# Weighing side-chain swaps in a nanobody against Rpo8

The target is DNA-directed RNA polymerase subunit Rpo8 from Metallosphaera.

Target sequence: MSVTYNFSQECTVERIEKGELRDLLVVKIKCGEITMNLDVVSSINIFKEGGKVRTIISQQPPEYSPDDFCAHGYVVTEKRKDSFITLISFFGPVLRISSQESFTKITQLKVMDHVYFCASNV

Starting nanobody, numbered sequentially rather than by an antibody scheme: EVQLVESGGGVVQPGGSLRLSCAASGFTFSNRVMYWYRQAAGIERELIASIYDDGSTSYADSVKGRFTISRDNSENTMYLQMNSLRAEDTGLYYCVKEGFKFDGLGFFYLVWGQGTLVTVSS

Predicted complex (target, then binder):
Amino acid sequence: MSVTYNFSQECTVERIEKGELRDLLVVKIKCGEITMNLDVVSSINIFKEGGKVRTIISQQPPEYSPDDFCAHGYVVTEKRKDSFITLISFFGPVLRISSQESFTKITQLKVMDHVYFCASNV
Amino acid sequence: EVQLVESGGGVVQPGGSLRLSCAASGFTFSNRVMYWYRQAAGIERELIASIYDDGSTSYADSVKGRFTISRDNSENTMYLQMNSLRAEDTGLYYCVKEGFKFDGLGFFYLVWGQGTLVTVSS
Repeated sequence: MSVTYNFSQECTVERIEKGELRDLLVVKIKCGEITMNLDVVSSINIFKEGGKVRTIISQQPPEYSPDDFCAHGYVVTEKRKDSFITLISFFGPVLRISSQESFTKITQLKVMDHVYFCASNV
Repeated sequence: EVQLVESGGGVVQPGGSLRLSCAASGFTFSNRVMYWYRQAAGIERELIASIYDDGSTSYADSVKGRFTISRDNSENTMYLQMNSLRAEDTGLYYCVKEGFKFDGLGFFYLVWGQGTLVTVSS
């Protein structure tokens, strides 16, 4: 009955800023020690500063409701500097993940895997 | 208007076979990711098979080796061949389409058919 996702965690929306492109927002989400910066078209934004969200990353479409934010894309790269930066593209918009350990190893994802990202307000 | 119409469900003995069909209309069928989901009474919907626009497929572990998803783009029809059926395969089977909220961007949603009932009983 339970579905196992590559990543599933309750997170806090720290900040929502205007992005570089018109009509895009950048949503900064903190999931424990992991930080995510997510591009969102403003007209479908569900995020609120200070709000709590459950974030899911999966290789199959997760269970979601019509009120959820969902995106399908692929893992573009993961690079190590002071920390690991993992880039997921949604065919334009991106999700950038910063983590102290390799996100692709933790999640068993590979570069160029199809992935699904969903978030729901808690 | 998108329409997904499932057919081919019925009553079958354990070890038997069924072939489900999903007639699709109202969108360009050949460039969309399609799925089969199922739902037993009192249980969450389960993704069981995916077919991508490049023809690649994936399956839930519960059905691997027994079920085969396929599509006929000339007939706008998706299929699910179900072999070696078991009692736990009983449920409502849904044809599901992936849609995108914006052309060229990966912000997705799912469109569900009405379902076709499969009953596996001795």

All structures and binding changes here come from a computational model, and none is measured.

## The CDR loops and the target surface

Do Y35M in the binder's CDR1 and L105V and L110G in its CDR3 together push affinity up or down?

Prediction: Down, sharply. In the starting design, binder Tyr35 rests on target Pro61 and hydrogen-bonds to target Tyr116. Binder Leu105 meets target Pro93, while binder Leu110 holds target Tyr64 through packing and a backbone hydrogen bond. The variant cannot be placed reliably, and no single swap can be blamed. The start remains the running best.

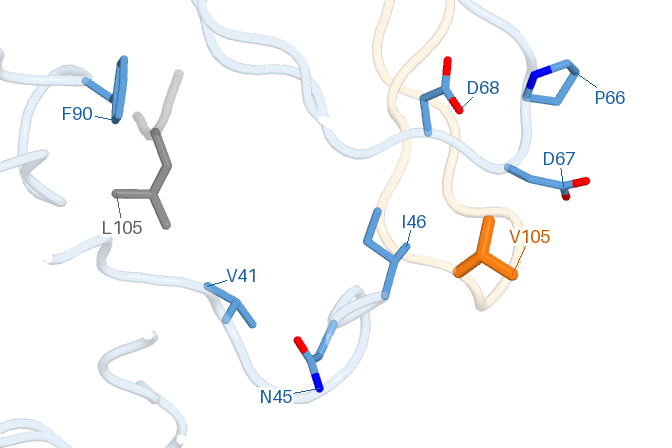
L105V overlaid on the earlier pose, with the old side chain gray, the new one orange and target residues, including Val41, Asp68 and Phe90, blue. Each close-up shows one of several predicted models, with close polar atoms joined by dashes; some don't hold up in repeat predictions, and the text doesn't count them.

Would D53N, in CDR2, disrupt binding to the target?

Prediction: No, binding looks undisturbed. Neither aspartate nor asparagine keeps a contact with Rpo8, which may be why removing the charge matters little. The swap is not kept.

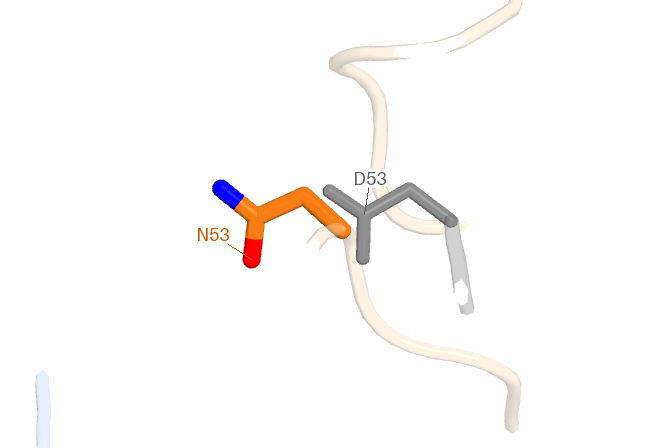
D53N, with no target residue near enough to draw.

What outcome do you predict for complex formation with F102I, in CDR3?

Prediction: Complex formation is strongly favoured. Isoleucine lies against target Val41 and Ile44, just as phenylalanine does. With the partners unchanged, one inference is that a compact, branched side chain fits this aliphatic patch better than a broad ring. This variant becomes the running best.

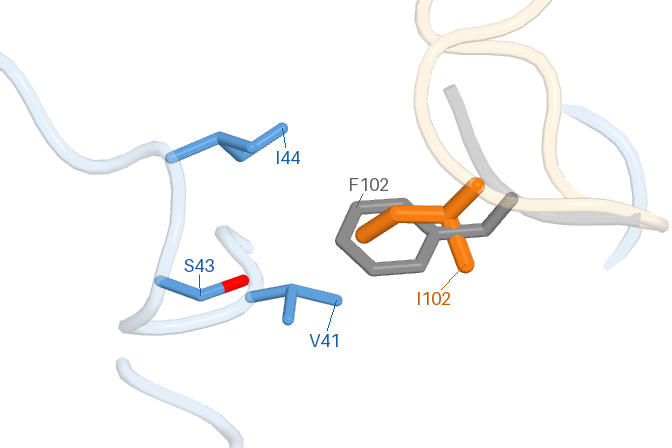
F102I beside target Val41, Ser43 and Ile44.

In your opinion, does F107P, in CDR3, move affinity up or down?

Prediction: Far down. Binder Phe107 nestles among target Val41, Ile44, Phe69, Ala71 and Pro93, whereas the proline variant finds no dependable pose. Proline probably fills too little of this hydrophobic site, and it also constrains the backbone. Phe107 stays.

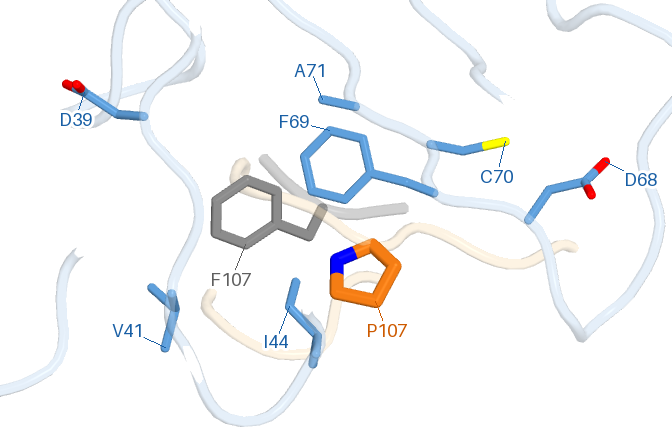
F107P overlaid on the earlier pose, near target Val41, Ile44, Phe69 and Ala71.

Would D53N, combined with G99V and F100P in CDR3, disrupt binding?

Prediction: No, the combination enhances binding. None of these positions touches the target steadily, before or after. Elsewhere, binder Lys101 gains a hydrogen bond to the backbone of target Asp68, and binder Phe108 loses contact with target Pro61 and Cys118. Valine and proline restrict backbone motion and may reshape CDR3, but no swap can be credited individually. All three join the running best.

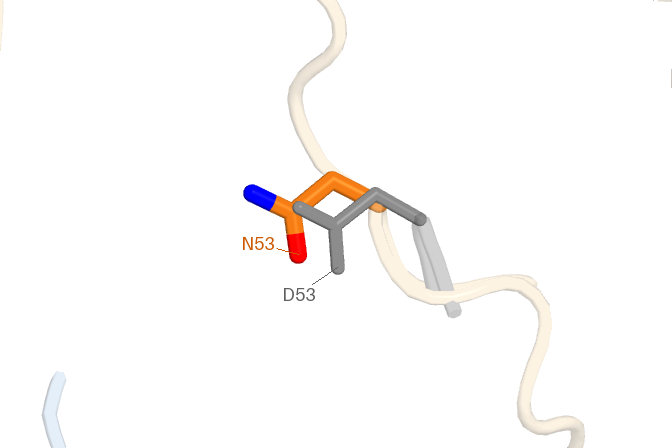
D53N in the combined variant, with no target residue within drawing range.

## Around target His72 and Pro93

How would Y52H, in CDR2, affect complex formation?

Prediction: Complex formation is disfavoured. Binder Tyr52 leans on target His72 and His114, while histidine only grazes those two and target Tyr116. The smaller, more polar ring seems to cover this surface less well, so the running best keeps tyrosine.

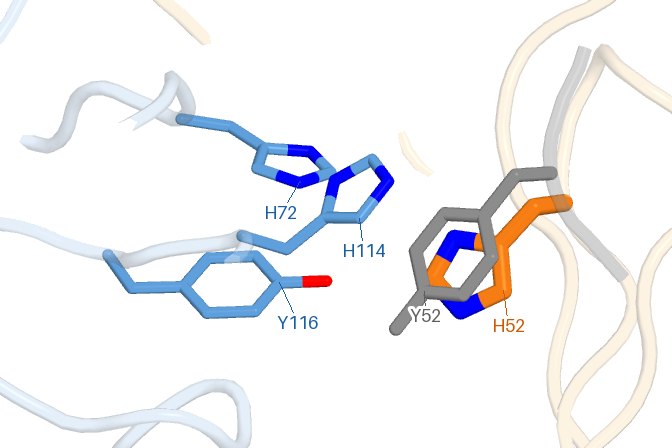
Y52H facing target His72, His114 and Tyr116.

Which way does L105P push the binder's affinity, up or down?

Prediction: Down, by a wide margin. Binder Leu105 makes a nonpolar contact with target Pro93, and with proline the complex is too uncertain to read. Proline may shorten that reach or distort neighbouring binder Gly106, whose backbone hydrogen-bonds to those of target His72 and Phe90. Leucine is retained.

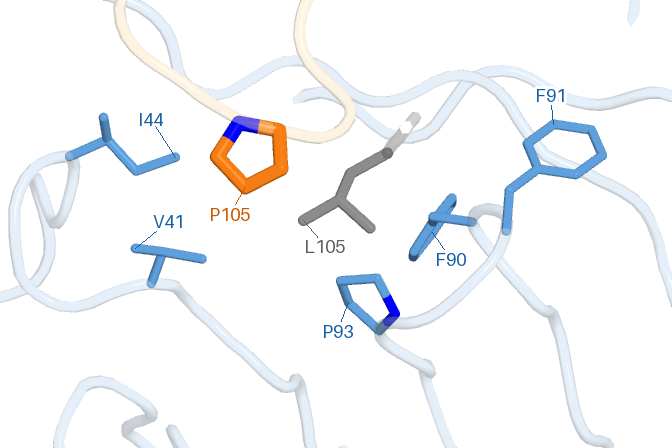
L105P near target Phe90, Phe91 and Pro93.

Would F107I disrupt binding to Rpo8?

Prediction: Yes, binding is severely disrupted. Isoleucine still meets target Ile44 and Phe69 but misses Val41, Ala71 and Pro93. Binder Lys101 also loses its packing against target Ile44 and its hydrogen bond to target Asp68. Hydrophobicity alone appears insufficient here without the ring's breadth, and the swap is dropped.

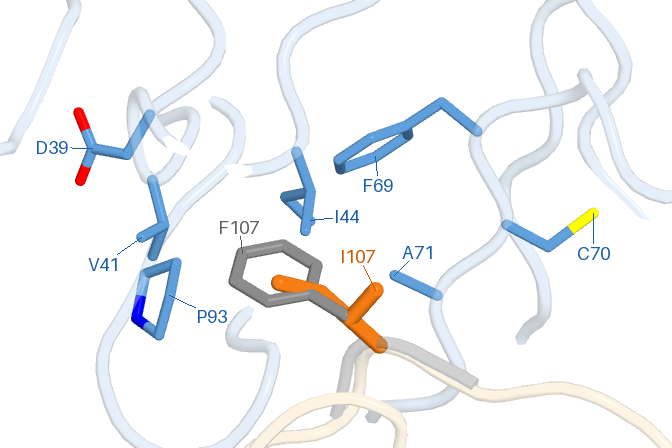
F107I among target Val41, Ile44, Phe69, Ala71 and Pro93.

## CDR1 and the binder's aromatic side chains

What do you expect R32S, in CDR1, to do to complex formation?

Prediction: Complex formation is favoured. A long, positively charged side chain becomes small and neutral, but neither has a lasting partner on the target, so the contacts do not explain the gain. Ser32 enters the running best.

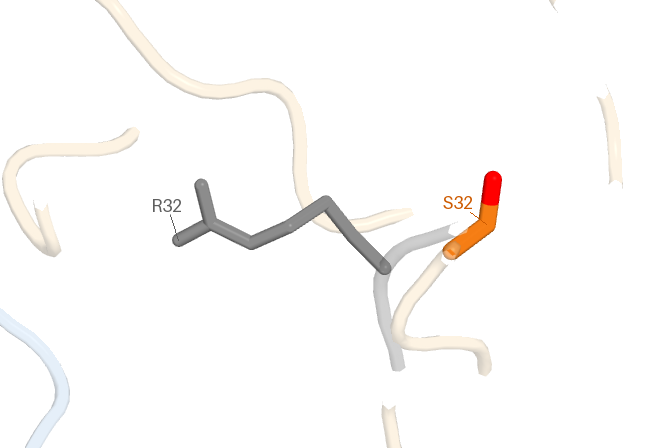
R32S, with no target residue close enough to show.

Would you say Y52S sends affinity up or down?

Prediction: Steeply down. Serine has no ring to replace the one that binder Tyr52 lays against target His72 and His114, and the model cannot settle on a binding arrangement. As with histidine, too little surface coverage is a plausible cause. Tyr52 stays.

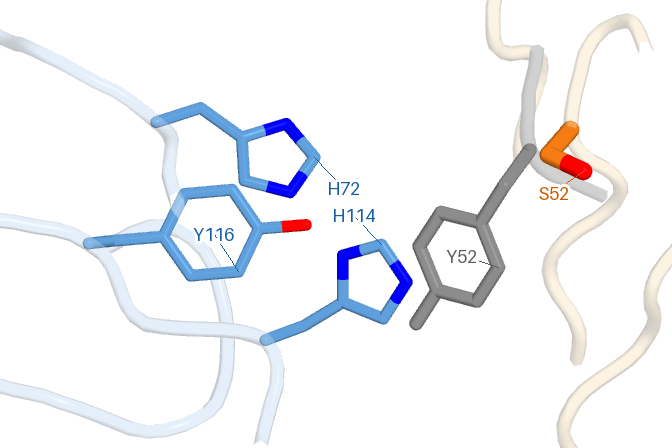
Y52S overlaid on the earlier pose, by target His72, His114 and Tyr116.

Would F107P disrupt binding when made in the present running best?

Prediction: Yes, binding is disrupted, though less drastically than with this swap earlier. This time proline can be placed, touching target Ile44, Phe69 and Ala71 but giving up phenylalanine's contacts with Val41 and Pro93. Isoleucine misses those two as well, suggesting that spanning the whole site matters. The swap is set aside.

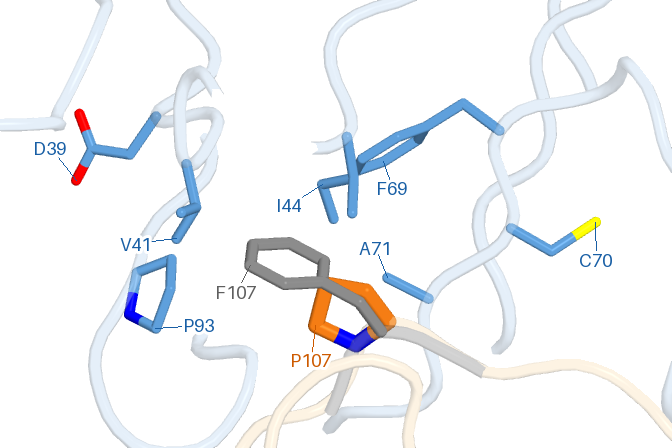
F107P with target Val41, Ile44, Phe69, Ala71 and Pro93.

How does Y52H affect complex formation now that the binder carries Ser32?

Prediction: Complex formation is strongly disfavoured. Histidine keeps tyrosine's contact with target His114 but loses His72, again suggesting that the smaller ring cannot cover both well. The contacts do not clearly explain why the penalty is larger this time. The running best is unchanged.

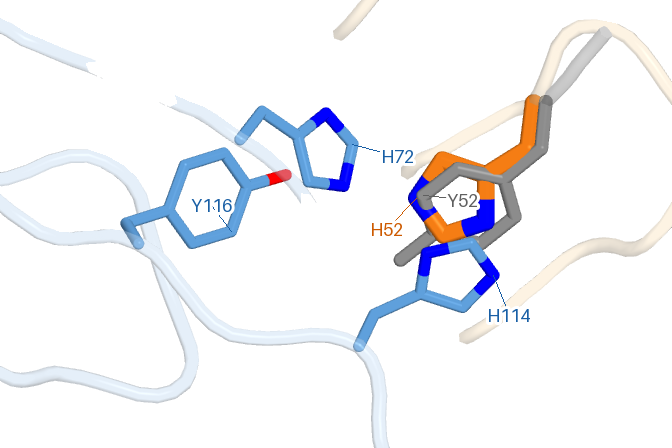
Y52H alongside target His72, His114 and Tyr116.

## CDR3 and its neighbours along the target's strands

Taken together, do Y35S, L105V and F108P push affinity up or down?

Prediction: Down, heavily. Binder Phe108 pairs its backbone with that of target Cys70 and lies against Cys70, Ala71, His72 and Tyr116. Proline lacks both the aromatic ring and a backbone NH for such pairing. The other swaps shorten the side chains that meet target Pro61, Tyr116 and Pro93. No trustworthy pose emerges, and any of the three could contribute. None is kept.

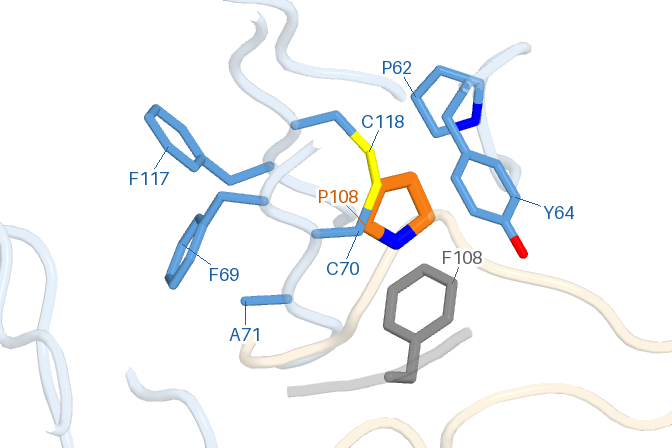
F108P overlaid on the earlier pose, near target Tyr64, Phe69, Cys70 and Ala71.

Would I102W disrupt binding to the target?

Prediction: Yes, binding is greatly disrupted. Binder Ile102 touches target Val41 and Ile44, whereas tryptophan meets only Val41. Together with isoleucine's advantage over phenylalanine, this suggests that bulky rings fit the patch poorly. Ile102 remains.

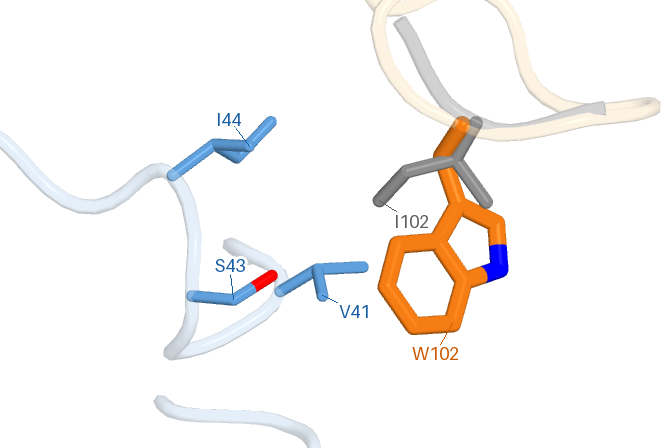
I102W next to target Val41, Ser43 and Ile44.

What is your forecast for complex formation with Y52S, K101Y and F107W together?

Prediction: Complex formation is heavily disfavoured. The binder loses the ring facing target His72 and His114 and the lysine that reaches target Ile44 and Asp68, while tryptophan may crowd the site of binder Phe107. The pose is too uncertain to assign new contacts. Y52S is very costly alone, so the other two swaps cannot be judged separately. The running best stands.

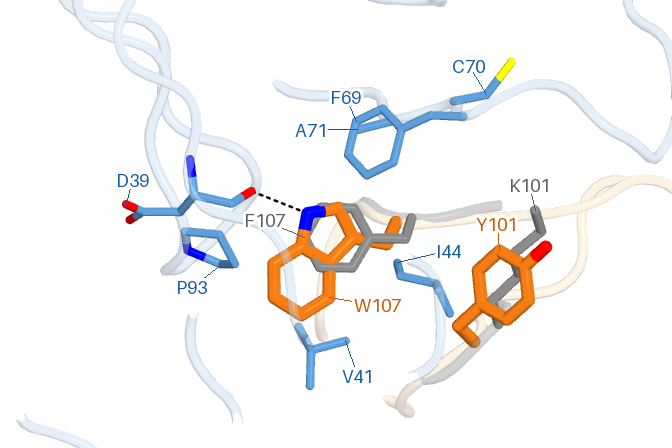
F107W and K101Y near target Val41, Ile44, Phe69, Ala71 and Pro93.

## The whole interface

The overall best design carries R32S, D53N, G99V, F100P and F102I. Its interface is modelled with confidence, and it is predicted to bind far better than the start.

Final sequence: EVQLVESGGGVVQPGGSLRLSCAASGFTFSNSVMYWYRQAAGIERELIASIYNDGSTSYADSVKGRFTISRDNSENTMYLQMNSLRAEDTGLYYCVKEVPKIDGLGFFYLVWGQGTLVTVSS

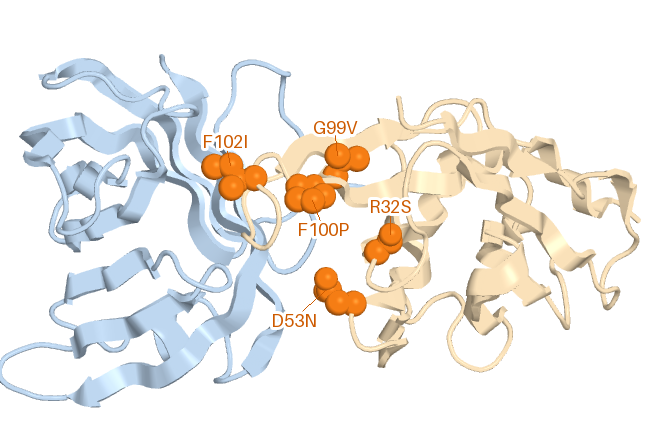
The final complex, with the target pale blue, the binder pale orange and side chains that differ from the start as orange spheres.

The predictions favour a CDR3 whose hydrophobic side chains match their sites in shape. Binder position 107 does best with phenylalanine, spanning target Val41, Ile44, Phe69, Ala71 and Pro93, while position 102 prefers compact isoleucine. In CDR2, they favour tyrosine at 52, covering target His72 and His114.

The modelled interface also rests on backbone hydrogen bonds from binder Gly106, Phe108 and Leu110, on nonpolar packing by Leu105, and on hydrogen bonds from binder Tyr35, Glu98 and Lys101 to target Tyr116, His72 and Asp68, respectively. Most of these positions are not tested individually. Residues without steady contacts deserve attention too, as Ser32 and the combination of Asn53, Val99 and Pro100 show.

The predictions argue against large rings at binder position 102, smaller side chains at 52 or 107, and proline at 105 or 107, where CDR3 lies directly against Rpo8.